Scientist: The target is an SRPBCC family protein from a Candidatus Bathyarchaeota archaeon: MSKPQTKHNNAIRESRESCSKILIEVLSIDERDQMDHIEKTIEIKASLEKVWDLISNVERIPEWAKGYTEKETITSKQRRGKGVTTHEVGVAFGKLYEKDFTITEWVEKKKIVFESVSGWPWKGLWAMKPVKNGTMFTYAVDFELPFVVPRLKEVFRKKYEKLLEEWLQNIKTILEK

The starting design is a 63-residue minibinder: MSEAEAKVLAGYASMSPDDQQFLRNFLSYVLNGDSEDSKDLRKEAYRLFSPEEIEAFRQIANQ

Predicted structure:
């Protein structure tokens, strides 16, 4: 849902339904309180297999998620595939945090989907596909934050968009060595 | 206290303790942090919000 454009344009919307449906859409303005979406894509001059080998090794996340994740540990018996669980330790907003995730989708050399087990709703996607001179890699997140002042989400979005861009560059740097 | 200030503080007071803690941590980082990242976010917050809203955020951050 998030796109590489100014946030100025994403505030506009229209209602075109019948009166009762318009009222439902206005009352369903909670759709704006549904998960927010940020998505970033980068082209990496490395084979699909090399990108997959790094990304699917979730305990290597601290190597590229700089400034956030300090350690990622597999906590499930299985180490690969749907149902893997992890414990993450990191620093956010200058404060130590811990968070658990589960992998909900796993398609070899194509995508991994994960979501938070507790705490703030957080759902992530790592997707990849081959392109002419490498691999197109996408990192997308859906999240929900308890902001009573909705425009505070814009400040958080700016921070997380920058973080994702830095992480994608780190992944690219690691893999293009 | 302005109407804008009062609205922000009332909204905060109605949140769960966990939500309040998240908001305090976030606002403290934005308003009080020393990193370049924090300073960039502070500029964005000042652009988006009135001085009265910023004052309310500051009161929340400093609890």
């Amino acid at each position: 849902m998030s796109k590489p454009q100014t946030k100025h344009n994403n505030a506009i919307r229209e209602s075109r339904e019948s009166c009762s449906k318009i009222l439902i859409e206005v009352l369903s303005i909670d759709e704006r309180d549904q998960m927010d979406h940020i998505e970033k894509t980068i082209e990496i001059k490395a084979s699909l297999e090399k990108v997959w080998d790094l990304i699917s090794n979730v305990e290597r996340i601290p190597e590229w998620a700089k400034g956030y994740t300090e350690k990622e540990t597999i906590t499930s018996k299985q180490r690969r595939g749907k149902g893997v669980t992890t414990h993450e330790v990191g620093v956010a907003f200058g404060k130590l945090y811990e968070k658990d995730f589960t992998i909900t989708e796993w398609v070899e050399k194509k995508k991994i989907v994960f979501e938070s087990v507790s705490g703030w709703p957080w759902k992530g996607l790592w997707a990849m596909k081959p392109v002419k001179n490498g691999t197109m890699f996408t990192y997308a997140v859906d999240f929900e934050l308890p902001f009573v002042v909705p425009r505070l989400k814009e400040v958080f979005r700016k921070k997380y968009e920058k973080l994702l861009e830095e992480w994608l560059q780190n992944i690219k740097t690691i893999l293009e060595k | 206290m302005s109407e804008a200030e009062a609205k922000v503080l009332a909204g905060y007071a109605s949140m769960s303790p966990d939500d309040q803690q998240f908001l305090r941590n976030f606002l403290s980082y934005v308003l009080n942090g020393d990193s370049e990242d924090s300073k960039d976010l502070r500029k964005e917050a000042y652009r988006l919000f009135s001085p009265e809203e910023i004052e309310a955020f500051r009161q929340i951050a400093n609890q």

What does the site look like?

Colleague: Target loops carrying F93, W120 and L145 through V149 form a hydrophobic patch with helical L152, V155 and F156, bordered by charged R151, E154, K158, K159 and K162. The binder covers it mainly with helices 2 and 3. Every residue we mention below 64 is the binder's; the rest are the target's. All structures and binding effects here come from computation, not experiment.

Scientist: What does the first round do, with V8T/D18I/F22S in helices 1 and 2?

Colleague: Predicted affinity falls. F22 lies against F93, W120, L145 and F147, whereas serine reaches only W120. T8 keeps V149 and position 18 is peripheral, so the missing ring is the likeliest cause.

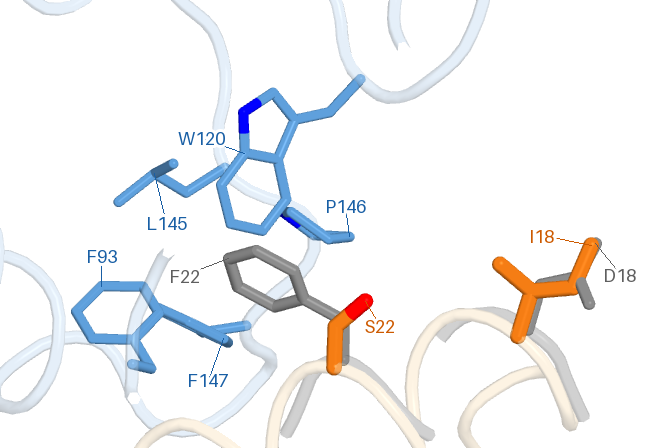
F22S and D18I near target F93, W120 and F147, with old side chains gray, new ones orange and target residues blue. Each close-up shows one of several predicted models, with close polar atoms joined by dashes; the text goes by what most predictions agree on, which may be fewer bonds.

Scientist: And D19S/Y29M/D40T, in helices 2 and 3?

Colleague: It is predicted to bind more weakly. S19 and M29 keep their predecessors' partners, but T40 loses the salt bridge to K162, which may contribute.

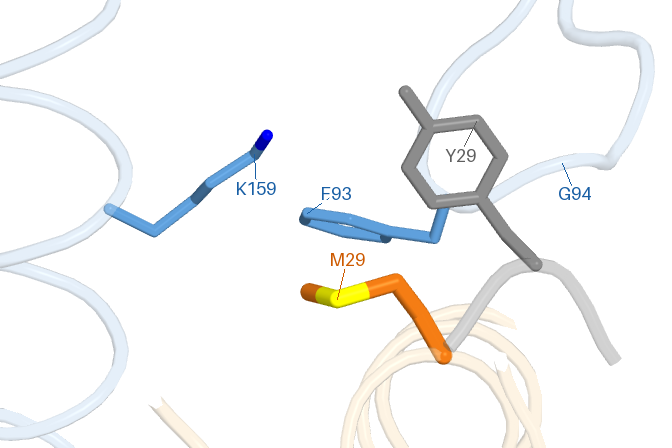
Y29M beside target F93, G94 and K159.

Scientist: What about Y29I/L48Y, in the same helices?

Colleague: Predicted affinity falls sharply. In the parent sequence, Y29 meets F93 and K159, while L48 touches E154 and hydrogen-bonds through its backbone to R151. The variant cannot be placed reliably, so its contacts are unknown.

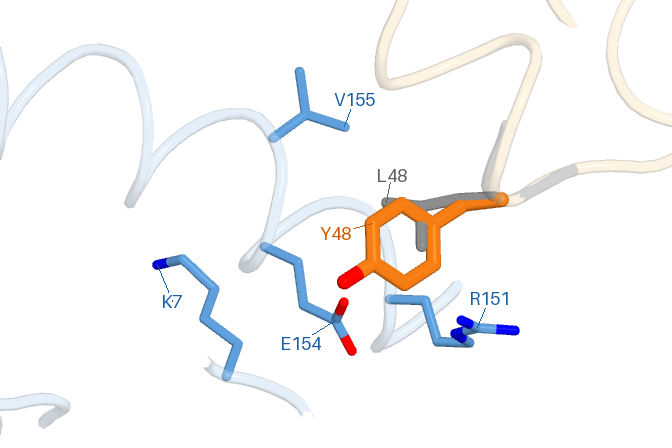
L48Y laid onto the earlier pose, near target R151, E154 and V155.

Scientist: Suppose we take F26L/F49L, in helix 2 and the loop after helix 3?

Colleague: That is predicted to destabilize the complex. F26 nestles among F93, F147, L152, V155 and F156; leucine retains only F93 and L152. L49 keeps R151 but loses V149 and L152. The smaller side chains probably leave the patch underfilled.

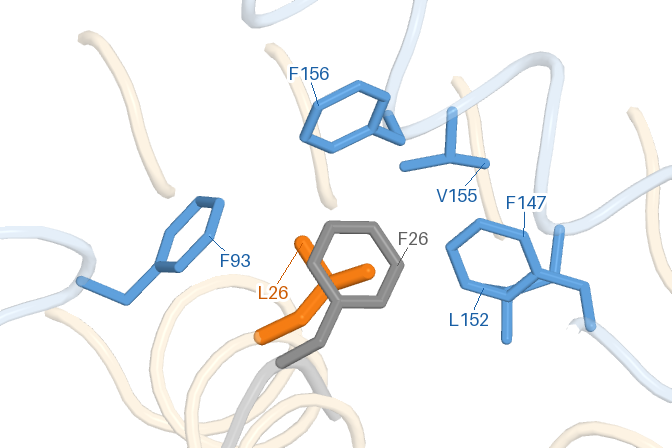
F26L among target F93, F147, L152, V155 and F156.

Scientist: How does Y12R/L48M fare, in helices 1 and 3?

Colleague: It is predicted to bind worse. M48 adds packing against R151 and V155, but R12 loses a faint touch on V148. The binder also shifts, separating V8 and F57 from V149, which may outweigh the gain.

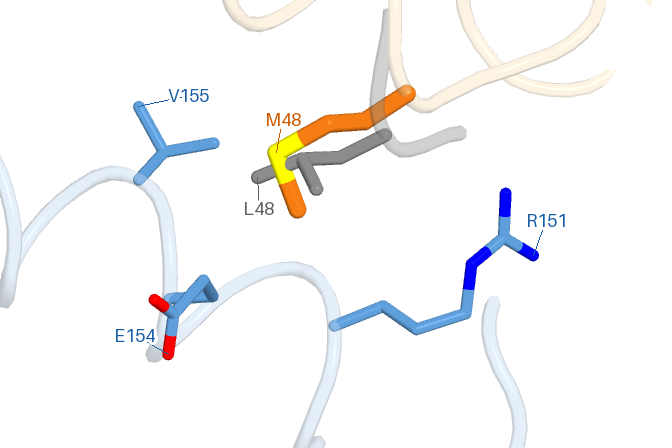
L48M near target R151, E154 and V155, with the old binder laid onto the new pose.

Scientist: And Y29W alone?

Colleague: Predicted affinity falls steeply. Tryptophan meets F93 and K159 just as tyrosine does, so the contacts don't explain it.

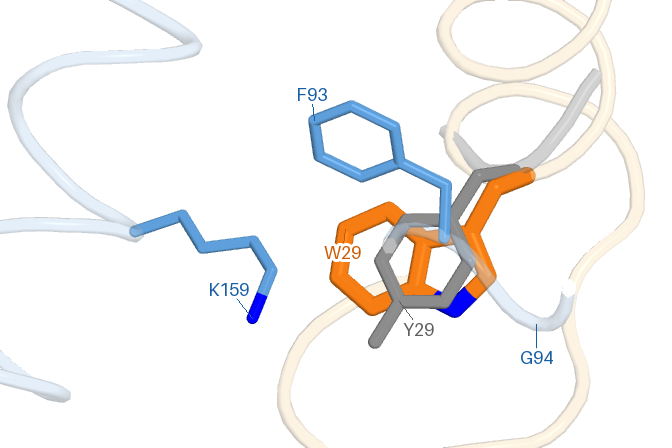
Y29W beside target F93 and K159.

Scientist: What happens with F22I/F26Y?

Colleague: It is predicted to bind far more weakly, and no dependable pose emerges. Both phenylalanines normally cover the hydrophobic patch. Removing one ring or burying a hydroxyl on the other could be costly.

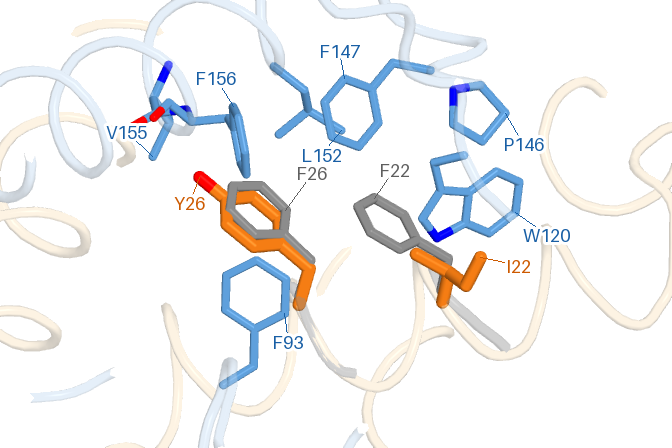
F26Y and F22I laid onto the earlier pose, near target F93, W120, F147 and F156.

Scientist: What about D19M/E53Q, in helices 2 and 4?

Colleague: Predicted affinity rises, and this becomes the parent sequence. M19 keeps P146 and adds W120. Q53 grazes V149, where E53 has no steady partner. This round cannot separate the two changes.

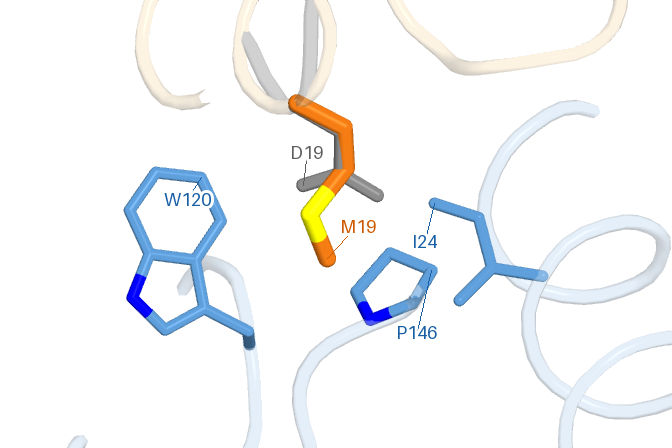
D19M near target W120 and P146, with the old binder laid onto the new pose.

Scientist: From there, M19W/F49E?

Colleague: The pair is predicted to destabilize the complex greatly. W19 trades W120 for P121, E144 and L145. E49 hydrogen-bonds to the L152 backbone but loses V149, and a charge in those hydrophobic surroundings is plausibly expensive.

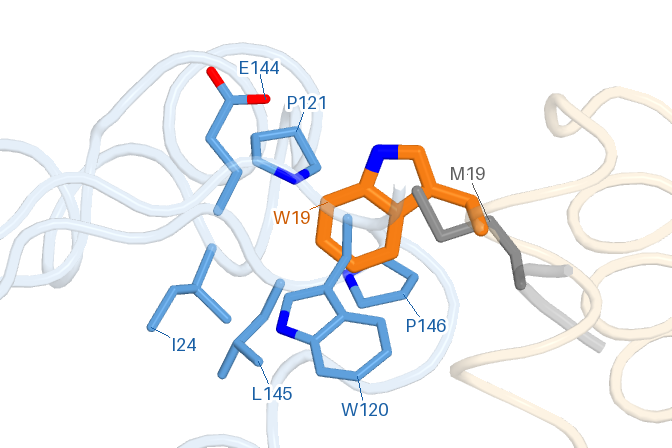
M19W among target W120, P121, E144, L145 and P146.

Scientist: And S14T/L48I/F57L, across helices 1, 3 and 4?

Colleague: It is predicted to bind much worse. Position 14 stays off the interface, and I48 keeps R151 while adding E154. However, L57 loses the phenylalanine's hold on V149 and L152, and the binder shifts, suggesting that F57 is an anchor.

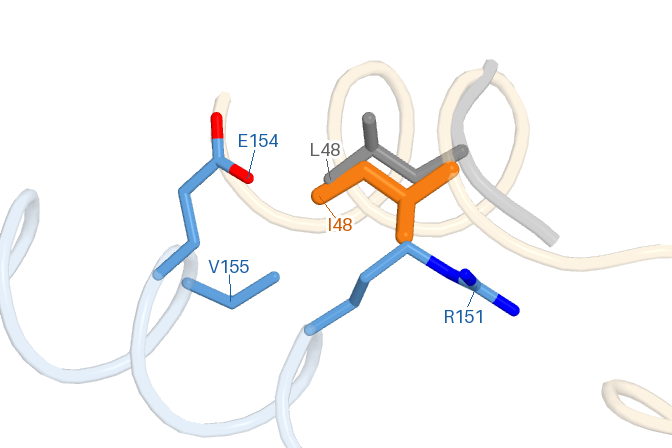
L48I near target R151 and E154, with the old binder laid onto the new pose.

Scientist: What does M19D do by itself?

Colleague: It is predicted to bind more tightly and is carried forward. Aspartate keeps P146 and replaces methionine's packing against W120 with a hydrogen bond, which may suit the indole better. Only E53Q now differs from the start, so it apparently drives the earlier gain, though its slight contact doesn't show why.

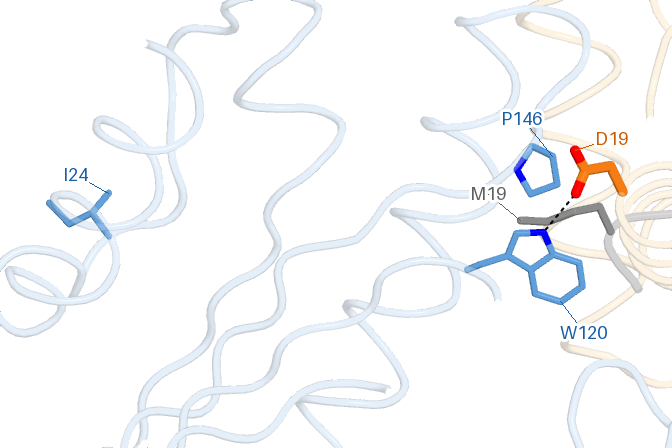
M19D beside target W120 and P146.

Scientist: How about Y29S/E44K, in helices 2 and 3?

Colleague: Predicted affinity falls a long way, with no trustworthy pose. Serine lacks the ring that rests on F93, and lysine would turn E44's salt bridge with K158 into repulsion. Either could matter.

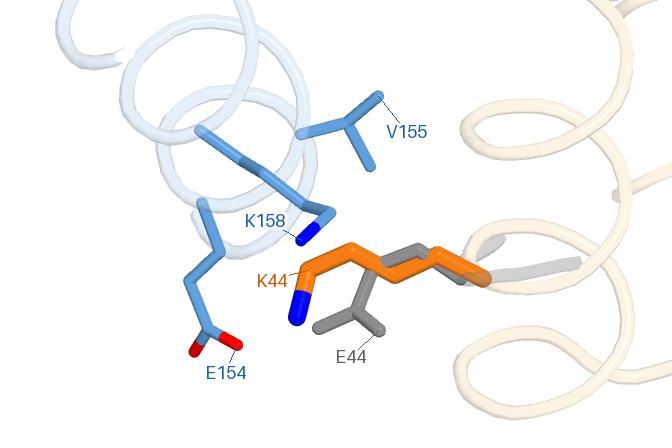
E44K near target E154, V155 and K158.

Scientist: And F22M/E44W?

Colleague: That is predicted to bind much more weakly. M22 keeps F93 and W120 but lets go of L145, P146 and F147. W44 touches V155 and K158 without the salt bridge. Both losses probably count.

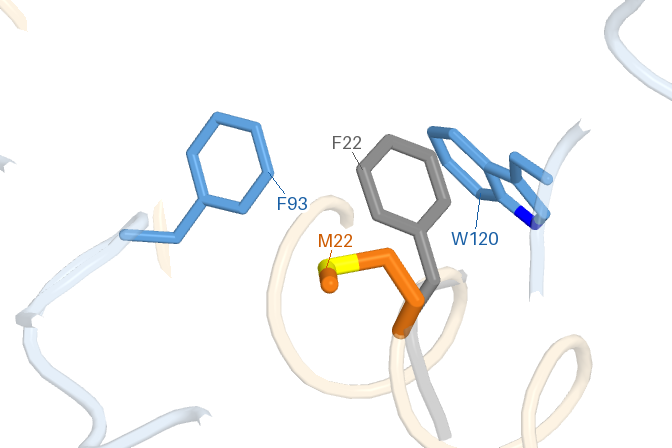
F22M near target F93 and W120, with the old binder laid onto the new pose.

Scientist: What comes of L23N/A45L/F49L, in helix 2, helix 3 and the following loop?

Colleague: It is predicted to stabilize the complex and becomes the parent sequence. L23 simply leans on V148; N23 also meets F147 and hydrogen-bonds to the backbone of P146 and V148. Even a hydrophobic loop offers polar backbone atoms to an amide. L45 presses on V155, which alanine only brushes. L49 again loses V149 and L152, so the other changes may be compensating for it.

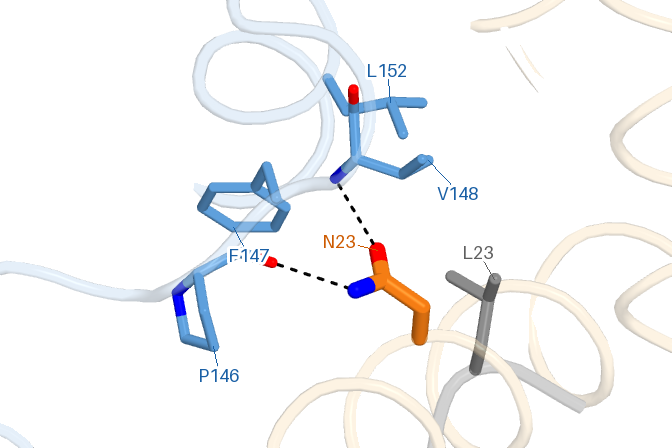
L23N beside target P146, F147 and V148.

Scientist: Then L41F/Q53E, in helices 3 and 4?

Colleague: Predicted affinity falls. F41 keeps V155 and K159 but loses K158. E53 forms a salt bridge with R151, yet the earlier rounds favor glutamine there, so an added bridge need not help.

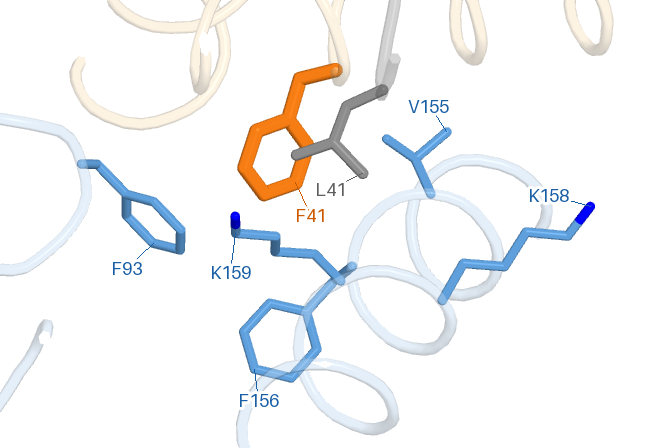
L41F near target V155, K158 and K159.

Scientist: What about D19I/N23M/F57M?

Colleague: It is predicted to bind worse. I19 and M23 still touch the target loop but cannot make the hydrogen bonds to W120 and the backbone, and M57 loses V148. The missing polar contacts are a plausible cause.

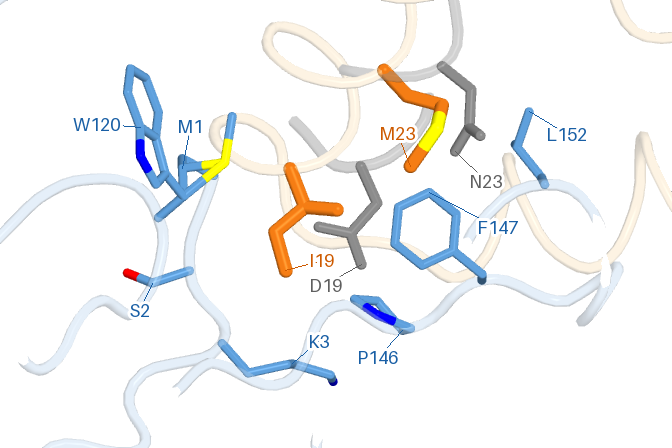
N23M and D19I near target W120, P146 and F147.

Scientist: And N23Q/Y29V/E44R?

Colleague: This variant is predicted to bind more weakly. Q23 preserves the backbone hydrogen bonds, and V29 still reaches F93. R44 replaces the salt bridge with a positive charge beside K158, making it the main suspect.

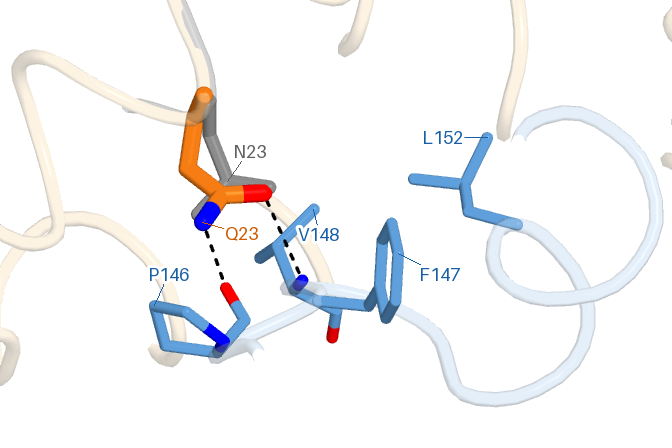
N23Q beside target P146, F147 and V148.

Scientist: Which design comes out best overall?

Colleague: The one carrying L23N/A45L/F49L/E53Q. It has a confidently modelled interface and is predicted to bind far better than the start: MSEAEAKVLAGYASMSPDDQQFNRNFLSYVLNGDSEDSKDLRKELYRLLSPEQIEAFRQIANQ

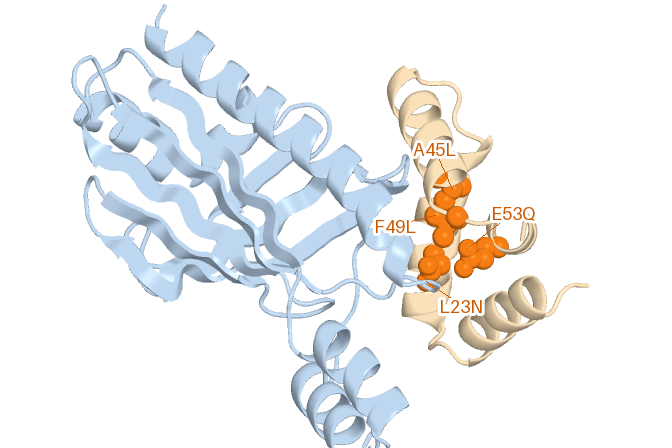
The final complex, with the target pale blue, the binder pale orange and side chains that differ from the start as orange spheres.

Scientist: So what does this target want from a binder?

Colleague: The predictions favor phenylalanines at binder positions 22, 26 and 57 over the hydrophobic patch, tyrosine at 29 against F93, and leucines at 41, 45 and 48 along the target helix. They also favor well-placed polar groups: D19 for W120, N23 for the loop backbone and E44 for K158, with neutral glutamine at 53.

They disfavor shrinking those phenylalanines, tryptophan at 29, a negative charge at 49 and a positive charge at 44. Most of these preferences are inferred from combined changes; the firmest are tyrosine over tryptophan at 29, aspartate over methionine at 19 and glutamine over glutamate at 53.